The binder covers a largely helical patch on a DNA-binding protein from Flavobacterium. Two helical stretches and an intervening loop present isoleucine, proline and tyrosine side chains among lysines and other polar residues, along with backbone groups available for hydrogen bonding.

Target sequence, possibly one domain of the protein: MTKQGKENKISYIAAIKQLLDPLYVQLERIDGKIKAQNLKASIKYFRNEDLKKIFGLSNNTIIKYRQSGILPYTKLGDIYLYDAAKIEKILIENGQ

Starting design, an antibody Fv: VH: QITLKESGPTLVKPTQTLTLTCTVSGFSLTSSHVHWIRQPPGKALEWLGVIWWDDNKKYNAAFMSRLTITKDNSKNQVVLTMNNMDPVDTATYYCARLDFNLLSLAYWGQGTLVTVSS VL: DIQMTQSPSSLSASVGDRVTITCKASQDGVLIIAWYQQKPGKAPKLLIYDIDKRATGVPDRFSGSGYGTDFTFTISSLQPEDIATYFCQQLWDAKITFGQGTKLEIK

Binder residues are labelled HC (heavy chain) or LC (light chain), and unlabelled residues belong to the target. Numbering runs sequentially along each chain and follows no antibody scheme. All structures and effects described here come from computation, and none is an experimental measurement. Each trial applies its edits to the parent sequence, the best design up to that point, which is replaced only when a variant improves on it.

## Trial 1: HC F100A and LC L31I

HC F100, which rests against target I70 and I90, becomes alanine. LC L31, which touches I63, K64 and Q67 and hydrogen-bonds to Q67 through its backbone, becomes isoleucine. The pair is predicted to be harmful. No reliable bound structure emerges; lost aromatic cover over the target isoleucines is a plausible cause, but either edit could be responsible.

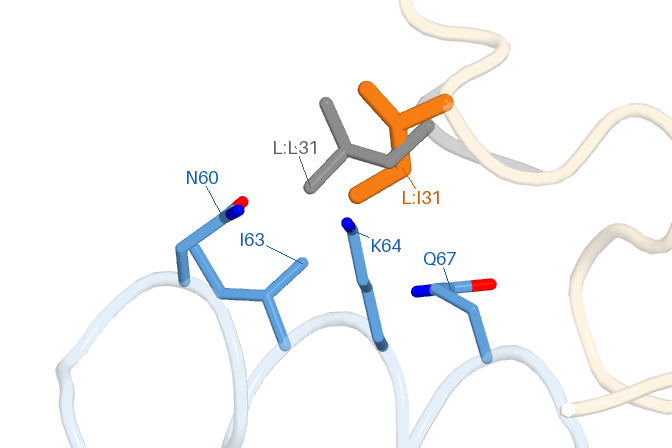
LC L31I beside target I63, K64 and Q67, with the old side chain in gray, the new one in orange and target residues in blue. Dashes in these pictures mark polar contacts in a single prediction; the text goes by what most predictions agree on, which may be fewer bonds.

## Trial 2: HC W53V and LC L91W

Valine replaces HC W53, which hydrogen-bonds to the target I70 backbone and lies across P72, K86, K89 and I90. Tryptophan replaces LC L91, a neighbour of S68. The exchange is predicted to be harmless, though without benefit, so the parent sequence stays. HC V53 retains only I90, while LC W91 reaches Q67 as well as S68. New hydrogen bonds, from the HC S31 backbone to N94 and from HC H33 to the I70 backbone, may offset the losses.

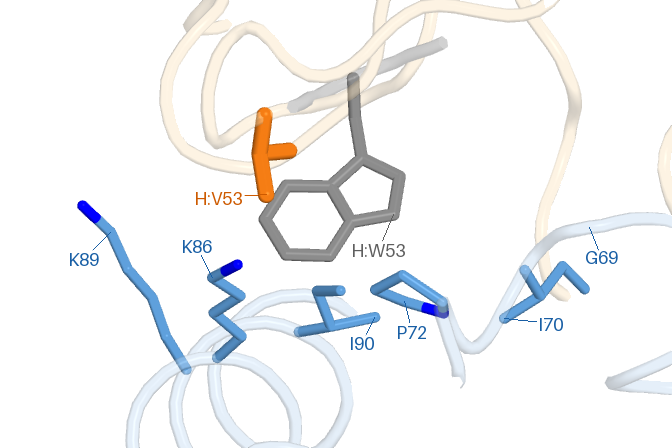
HC W53V among target I70, P72, K86, K89 and I90.

## Trial 3: HC N101D and LC W92S

HC N101, which has no lasting contact with the target, becomes aspartate, and LC W92, which leans on Q67, becomes serine. Together they are predicted to be helpful, and both enter the parent sequence. HC D101 still lacks a steady partner, and LC S92 only grazes Q67. That glutamine gains a hydrogen bond to the LC D93 backbone and loses those to LC G29 and LC L31. The smaller residue may let Q67 settle against CDR-L3, although the contacts do not clearly explain the gain.

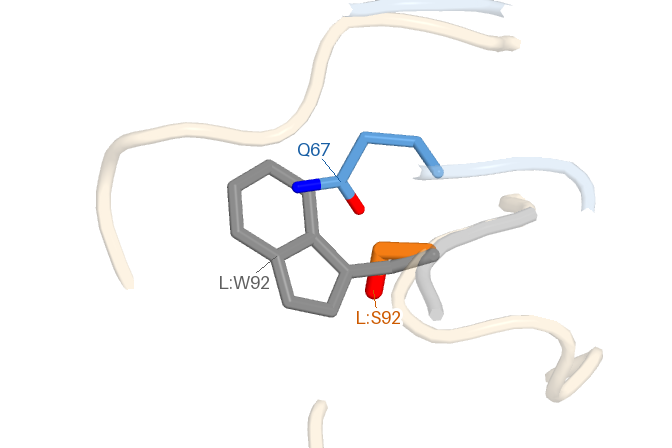
LC W92S next to target Q67.

## Trial 4: HC S31G and LC D50A

Glycine replaces HC S31, which touches target N94, and alanine replaces LC D50, the salt-bridge partner of K64. This combination is predicted to be very harmful. The variant cannot be placed on the target with confidence. Alanine cannot balance the lysine's charge and glycine may loosen CDR-H1, so both could contribute.

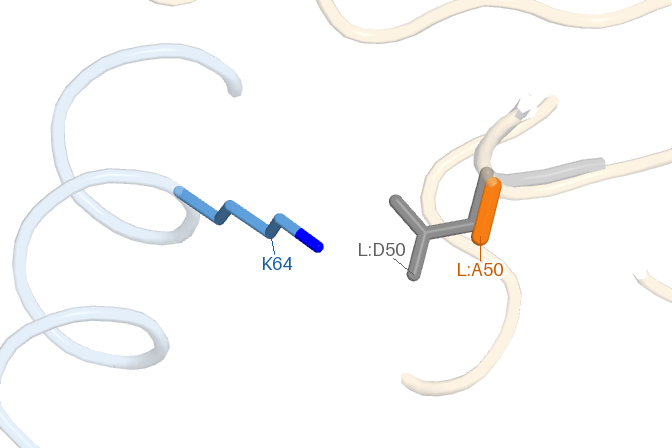
LC D50A near target K64, with the variant laid onto the parent's pose.

## Trial 5: HC S31F and LC A94G

HC S31, beside target N94, now becomes phenylalanine. LC A94, joined to Q67 by a backbone-to-backbone hydrogen bond, becomes glycine. The edits are predicted to be very helpful and are carried forward. HC F31 spreads over K89, E93 and N94, while LC G94 preserves the backbone bond. The ring probably gains by covering the carbon-rich stems of these polar helix residues, though the glycine's share is not isolated.

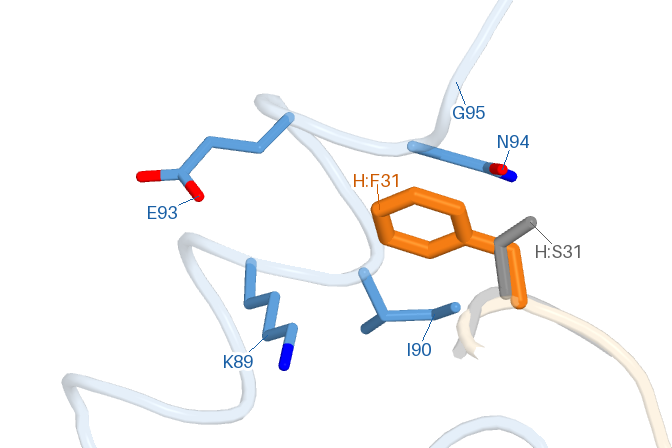
HC S31F facing target K89, I90, E93 and N94.

## Trial 6: HC F31K and LC I32D

Lysine takes the place of HC F31 over target K89, E93 and N94, and aspartate that of LC I32 against K64. The two charges are predicted to be very harmful, and the model yields no dependable complex. Although E93 and K64 offer opposite charges, pairing with them may not repay the loss of nonpolar contact, and K89 could repel the new lysine.

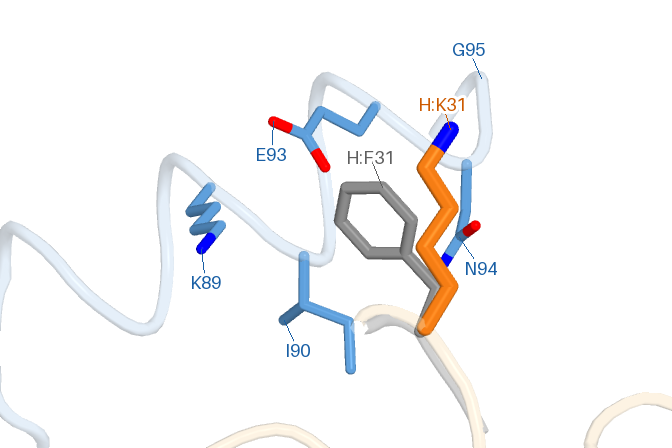
HC F31K with target K89, E93 and N94.

## Trial 7: HC F100M and LC L91F

HC F100, in contact with target I70, becomes methionine, and LC L91, against S68, becomes phenylalanine. The predicted effect is very harmful. With the binding geometry uncertain, no contacts explain it. Bulk alone at LC 91 is a doubtful cause, since tryptophan is accommodated in trial 2; a flexible methionine may be a poor substitute for the HC ring.

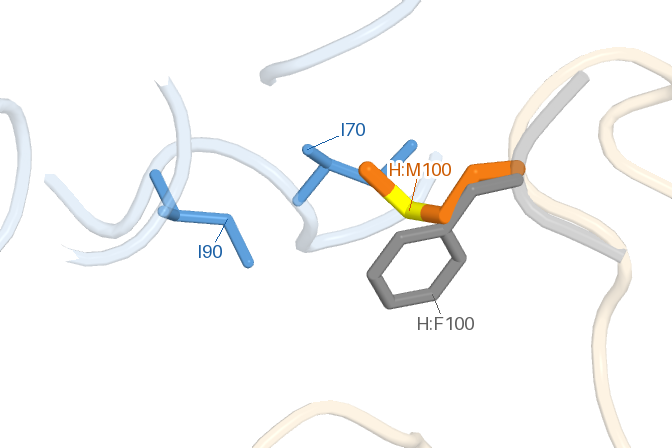
HC F100M near target I70 and I90, with the variant superimposed on the parent's pose.

## Trial 8: HC F31H and HC F100I

Histidine replaces HC F31, which covers target K89, E93 and N94, and isoleucine replaces HC F100 on I70. These substitutions are predicted to be harmful. HC H31 hydrogen-bonds to the K89 backbone and touches K89, I90 and G95, leaving E93 and N94, while HC I100 still meets I70. The new bond apparently fails to make up for the two phenyl rings.

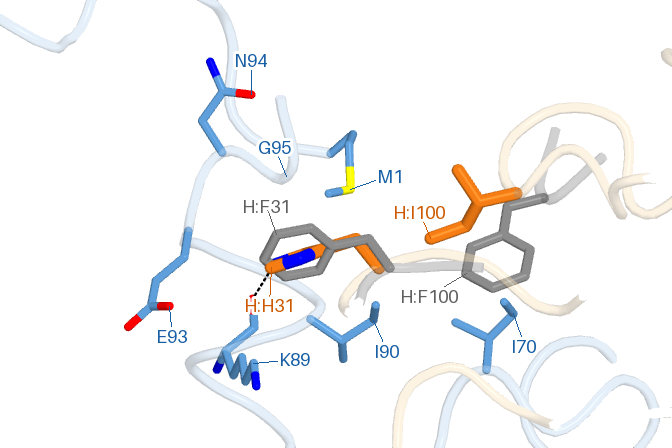
HC F31H and HC F100I with target I70, K89, I90, E93, N94 and G95.

## Trial 9: HC W53S and LC D93N

HC W53, which spans the target loop at I70 and P72 and the helix at K86, K89 and I90, becomes serine. LC D93, hydrogen-bonded to Y73 and through its backbone to Q67, becomes asparagine. In combination they are predicted to be very harmful. No trustworthy arrangement is found. Serine probably leaves much of the tryptophan's site uncovered, and asparagine may accept the Y73 bond less well.

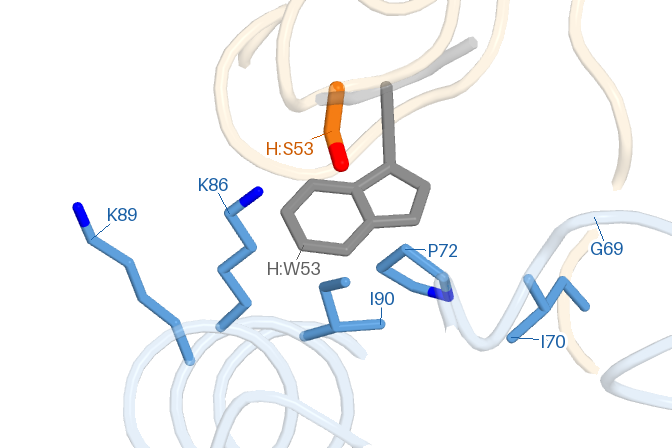
HC W53S beside target I70, P72, K86, K89 and I90.

## Trial 10: HC F31S and LC L91N

HC F31, lying on target K89, E93 and N94, returns to serine, and LC L91, on S68, becomes asparagine. This pair is predicted to be harmful. HC S31 hydrogen-bonds to N94 but gives up K89 and E93, and LC N91 only brushes Q67 and S68. Reduced packing at either site could explain the decline.

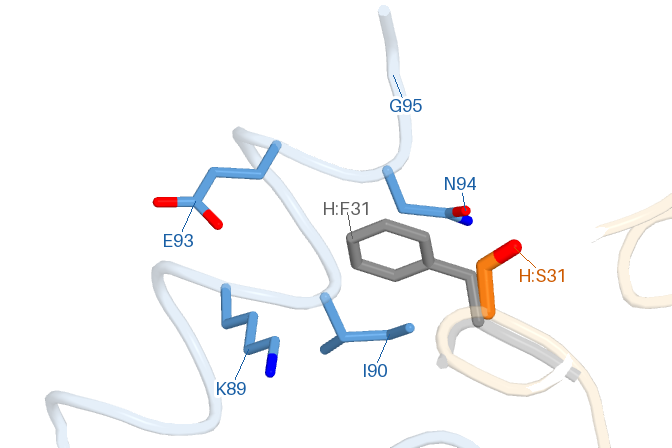
HC F31S opposite target K89, E93 and N94.

## Trial 11: HC W53Y and HC A106E

Tyrosine replaces HC W53 at target I70, P72, K86, K89 and I90, and glutamate replaces HC A106, which makes no persistent target contact. The change is predicted to be harmful. HC Y53 keeps the I70 backbone bond and touches I70, P72 and I90, but no longer reaches K86 or K89. The smaller ring is a likely cause, although the added charge could act indirectly.

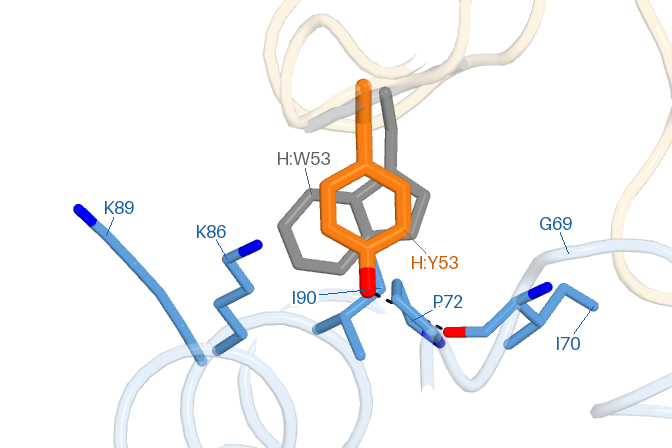
HC W53Y among target I70, P72, K86, K89 and I90.

## Trial 12: HC W53Q and LC S92T

HC W53, bonded to the target I70 backbone and resting between loop and helix, becomes glutamine. LC S92, which hydrogen-bonds to Q67 in the current parent sequence, becomes threonine. The prediction is that these edits are very harmful, and the binding mode is left unresolved. Glutamine can donate a hydrogen bond but lacks the indole's broad face, while threonine's extra methyl may crowd CDR-L3.

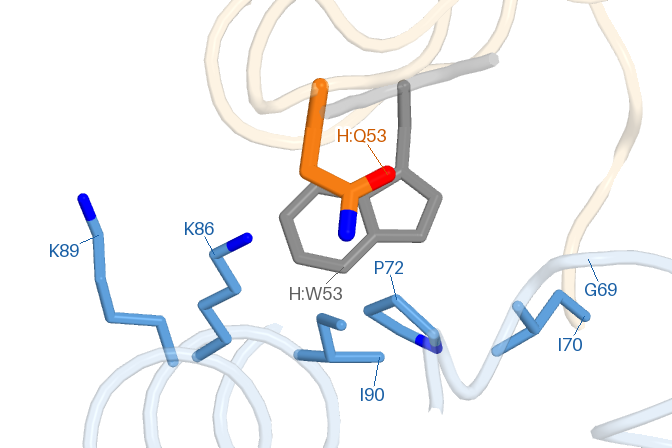
HC W53Q with target I70, P72, K86, K89 and I90.

## Trial 13: HC W53L and HC D54Y

Leucine replaces HC W53 in its site around target P72 and I90. Tyrosine replaces HC D54, which touches P72 and forms a salt bridge with K86. These neighbouring edits are predicted to be very harmful, giving no well-defined complex. Neither the indole hydrogen bond nor the salt bridge can survive, which probably deprives CDR-H2 of its hold.

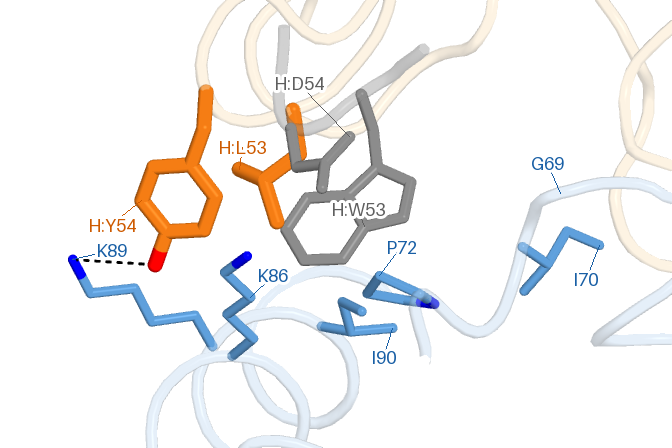
HC W53L and HC D54Y near target I70, P72, K86 and I90.

## Trial 14: HC F31L and HC F100H

HC F31, over target K89, E93 and N94, becomes leucine, and HC F100, on I70, becomes histidine. The pair is predicted to be harmless but no improvement, leaving the parent sequence unchanged. HC L31 keeps K89 and E93, while HC H100 touches I70 and I90 and hydrogen-bonds to N94. Leucine seems to supply enough nonpolar surface, and histidine preserves a flat ring, although a gain at one site could mask a loss at the other.

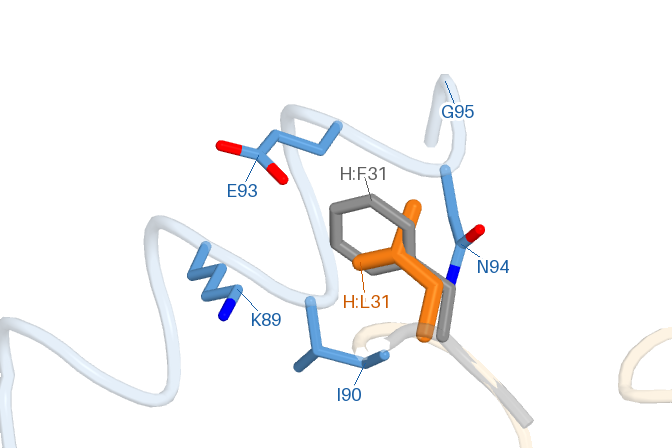
HC F31L facing target K89, E93 and N94.

## Trial 15: HC W52Q and HC L103Y

Glutamine replaces HC W52, which sits against target G69, and tyrosine replaces HC L103, which touches K64. Predicted to be helpful as a pair, both join the parent sequence. HC Q52 makes only glancing contact with S68 and G69, whereas HC Y103 lies against K64, Y65 and I70. The tyrosine's wider reach is the likelier source of the gain, but neither edit is tested alone.

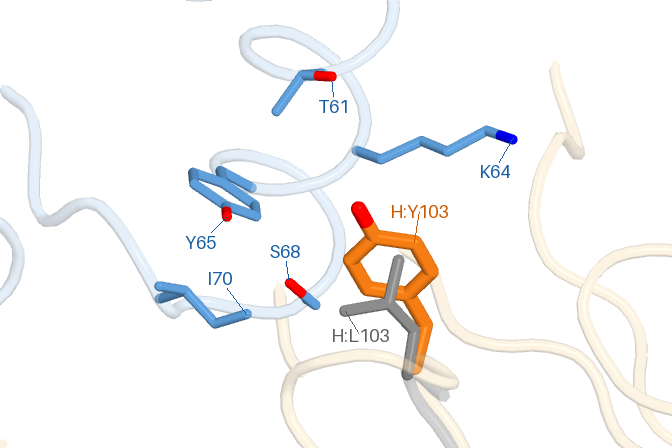
HC L103Y beside target K64, Y65, S68 and I70.

## Trial 16: LC D50Y and LC G94L

LC D50, which contacts target K64 and pairs with its charge, becomes tyrosine. LC G94, bonded backbone to backbone with Q67, becomes leucine. The result is predicted to be very harmful, and the model settles on no credible placement. As in trial 4, the K64 salt bridge is forfeited, and leucine may also obstruct the close approach to Q67.

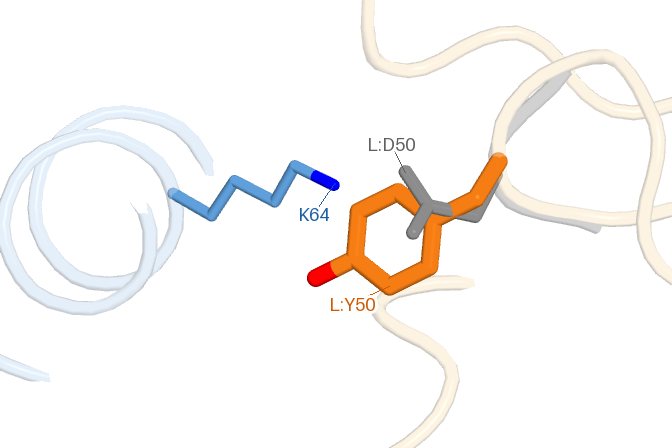
LC D50Y at target K64, with the variant overlaid on the parent's pose.

## Trial 17: HC H33Y and HC W53F

HC H33, which hydrogen-bonds to the backbone of target S68 and G69, becomes tyrosine. HC W53, which does the same at I70 while covering P72 and the adjacent helix, becomes phenylalanine. These aromatic exchanges are predicted to be very harmful. The new contacts cannot be assigned reliably, but phenylalanine has no side-chain donor and tyrosine may be too long to reproduce the histidine's bonds.

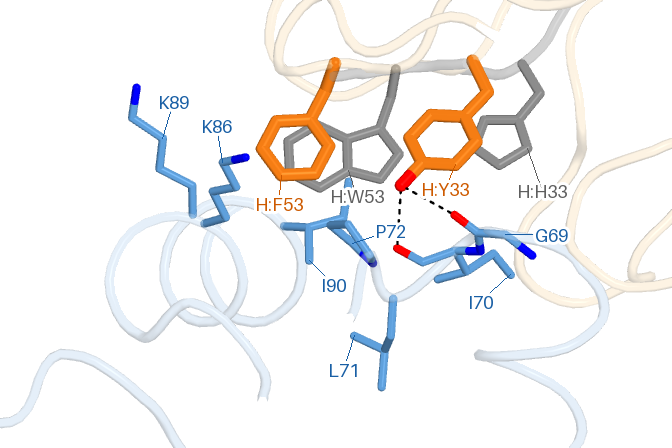
HC W53F and HC H33Y around target G69, I70, P72 and I90.

## Trial 18: HC F31Q and HC W53Y

Glutamine replaces HC F31 on target K89, E93 and N94, and tyrosine replaces HC W53 at I70, P72, K86, K89 and I90. Jointly they are predicted to be very harmful. HC Q31 touches only I90, and HC Y53 again keeps the I70 bond while missing K86 and K89. Neither position now covers K89, which may explain a steeper decline than in trial 11, although the parent sequences differ.

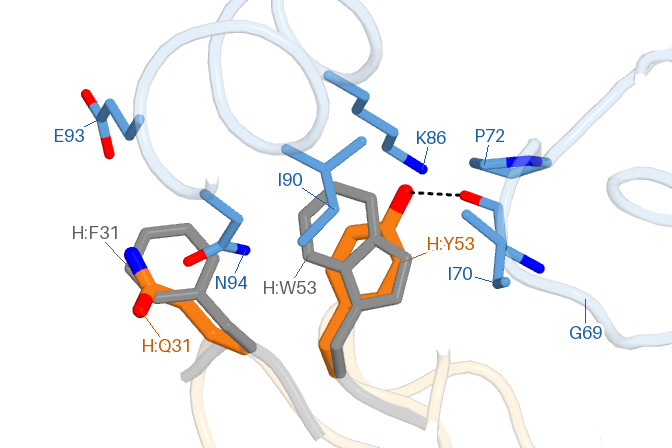
HC W53Y and HC F31Q with target I70, P72, K86, I90, E93 and N94.

## The preferred design and its interface

The best design of the series is that of trial 15, carrying HC S31F, HC W52Q, HC N101D, HC L103Y, LC W92S and LC A94G. It is predicted to be far better than the starting design, and its interface is modelled with moderate confidence.

Final sequence: VH: QITLKESGPTLVKPTQTLTLTCTVSGFSLTFSHVHWIRQPPGKALEWLGVIQWDDNKKYNAAFMSRLTITKDNSKNQVVLTMNNMDPVDTATYYCARLDFDLYSLAYWGQGTLVTVSS VL: DIQMTQSPSSLSASVGDRVTITCKASQDGVLIIAWYQQKPGKAPKLLIYDIDKRATGVPDRFSGSGYGTDFTFTISSLQPEDIATYFCQQLSDGKITFGQGTKLEIK

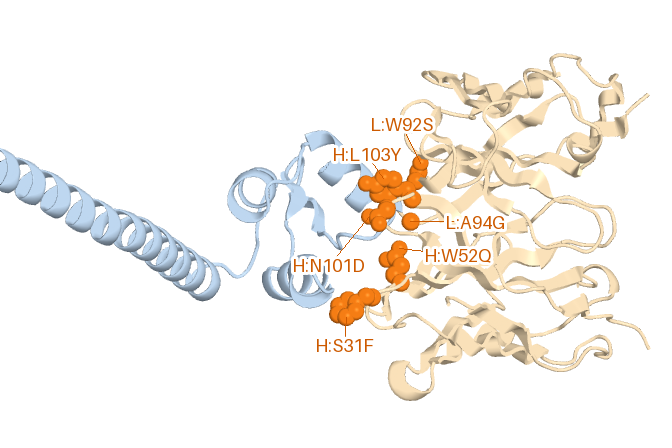
The final complex, with the target in pale blue, the binder in pale orange and side chains that differ from the start as orange spheres.

Because the edits come in pairs, preferences at single positions remain inferences. The predictions favor broad side chains laid across the target helices: phenylalanine, or perhaps leucine, at HC 31 over K89 and E93, a flat ring at HC 100 on I70, and tyrosine at HC 103 against K64, Y65 and I70. At HC 53 they favor tryptophan, which combines wide coverage with a hydrogen bond to the loop backbone; valine is tolerated in the one variant that also carries LC L91W.

The favored polar contacts are HC H33 on the S68 and G69 backbone, aspartates at HC 54 and LC 50 opposite K86 and K64, and LC D93 against Q67 and Y73, flanked by small residues at LC 92 and LC 94. Nonpolar side chains are preferred at LC 32 and LC 91. The predictions argue against removing either salt bridge, placing small or polar residues at HC 31, giving up the ring at HC 100, adding bulk at LC 94, or treating another aromatic residue as equivalent to HC W53.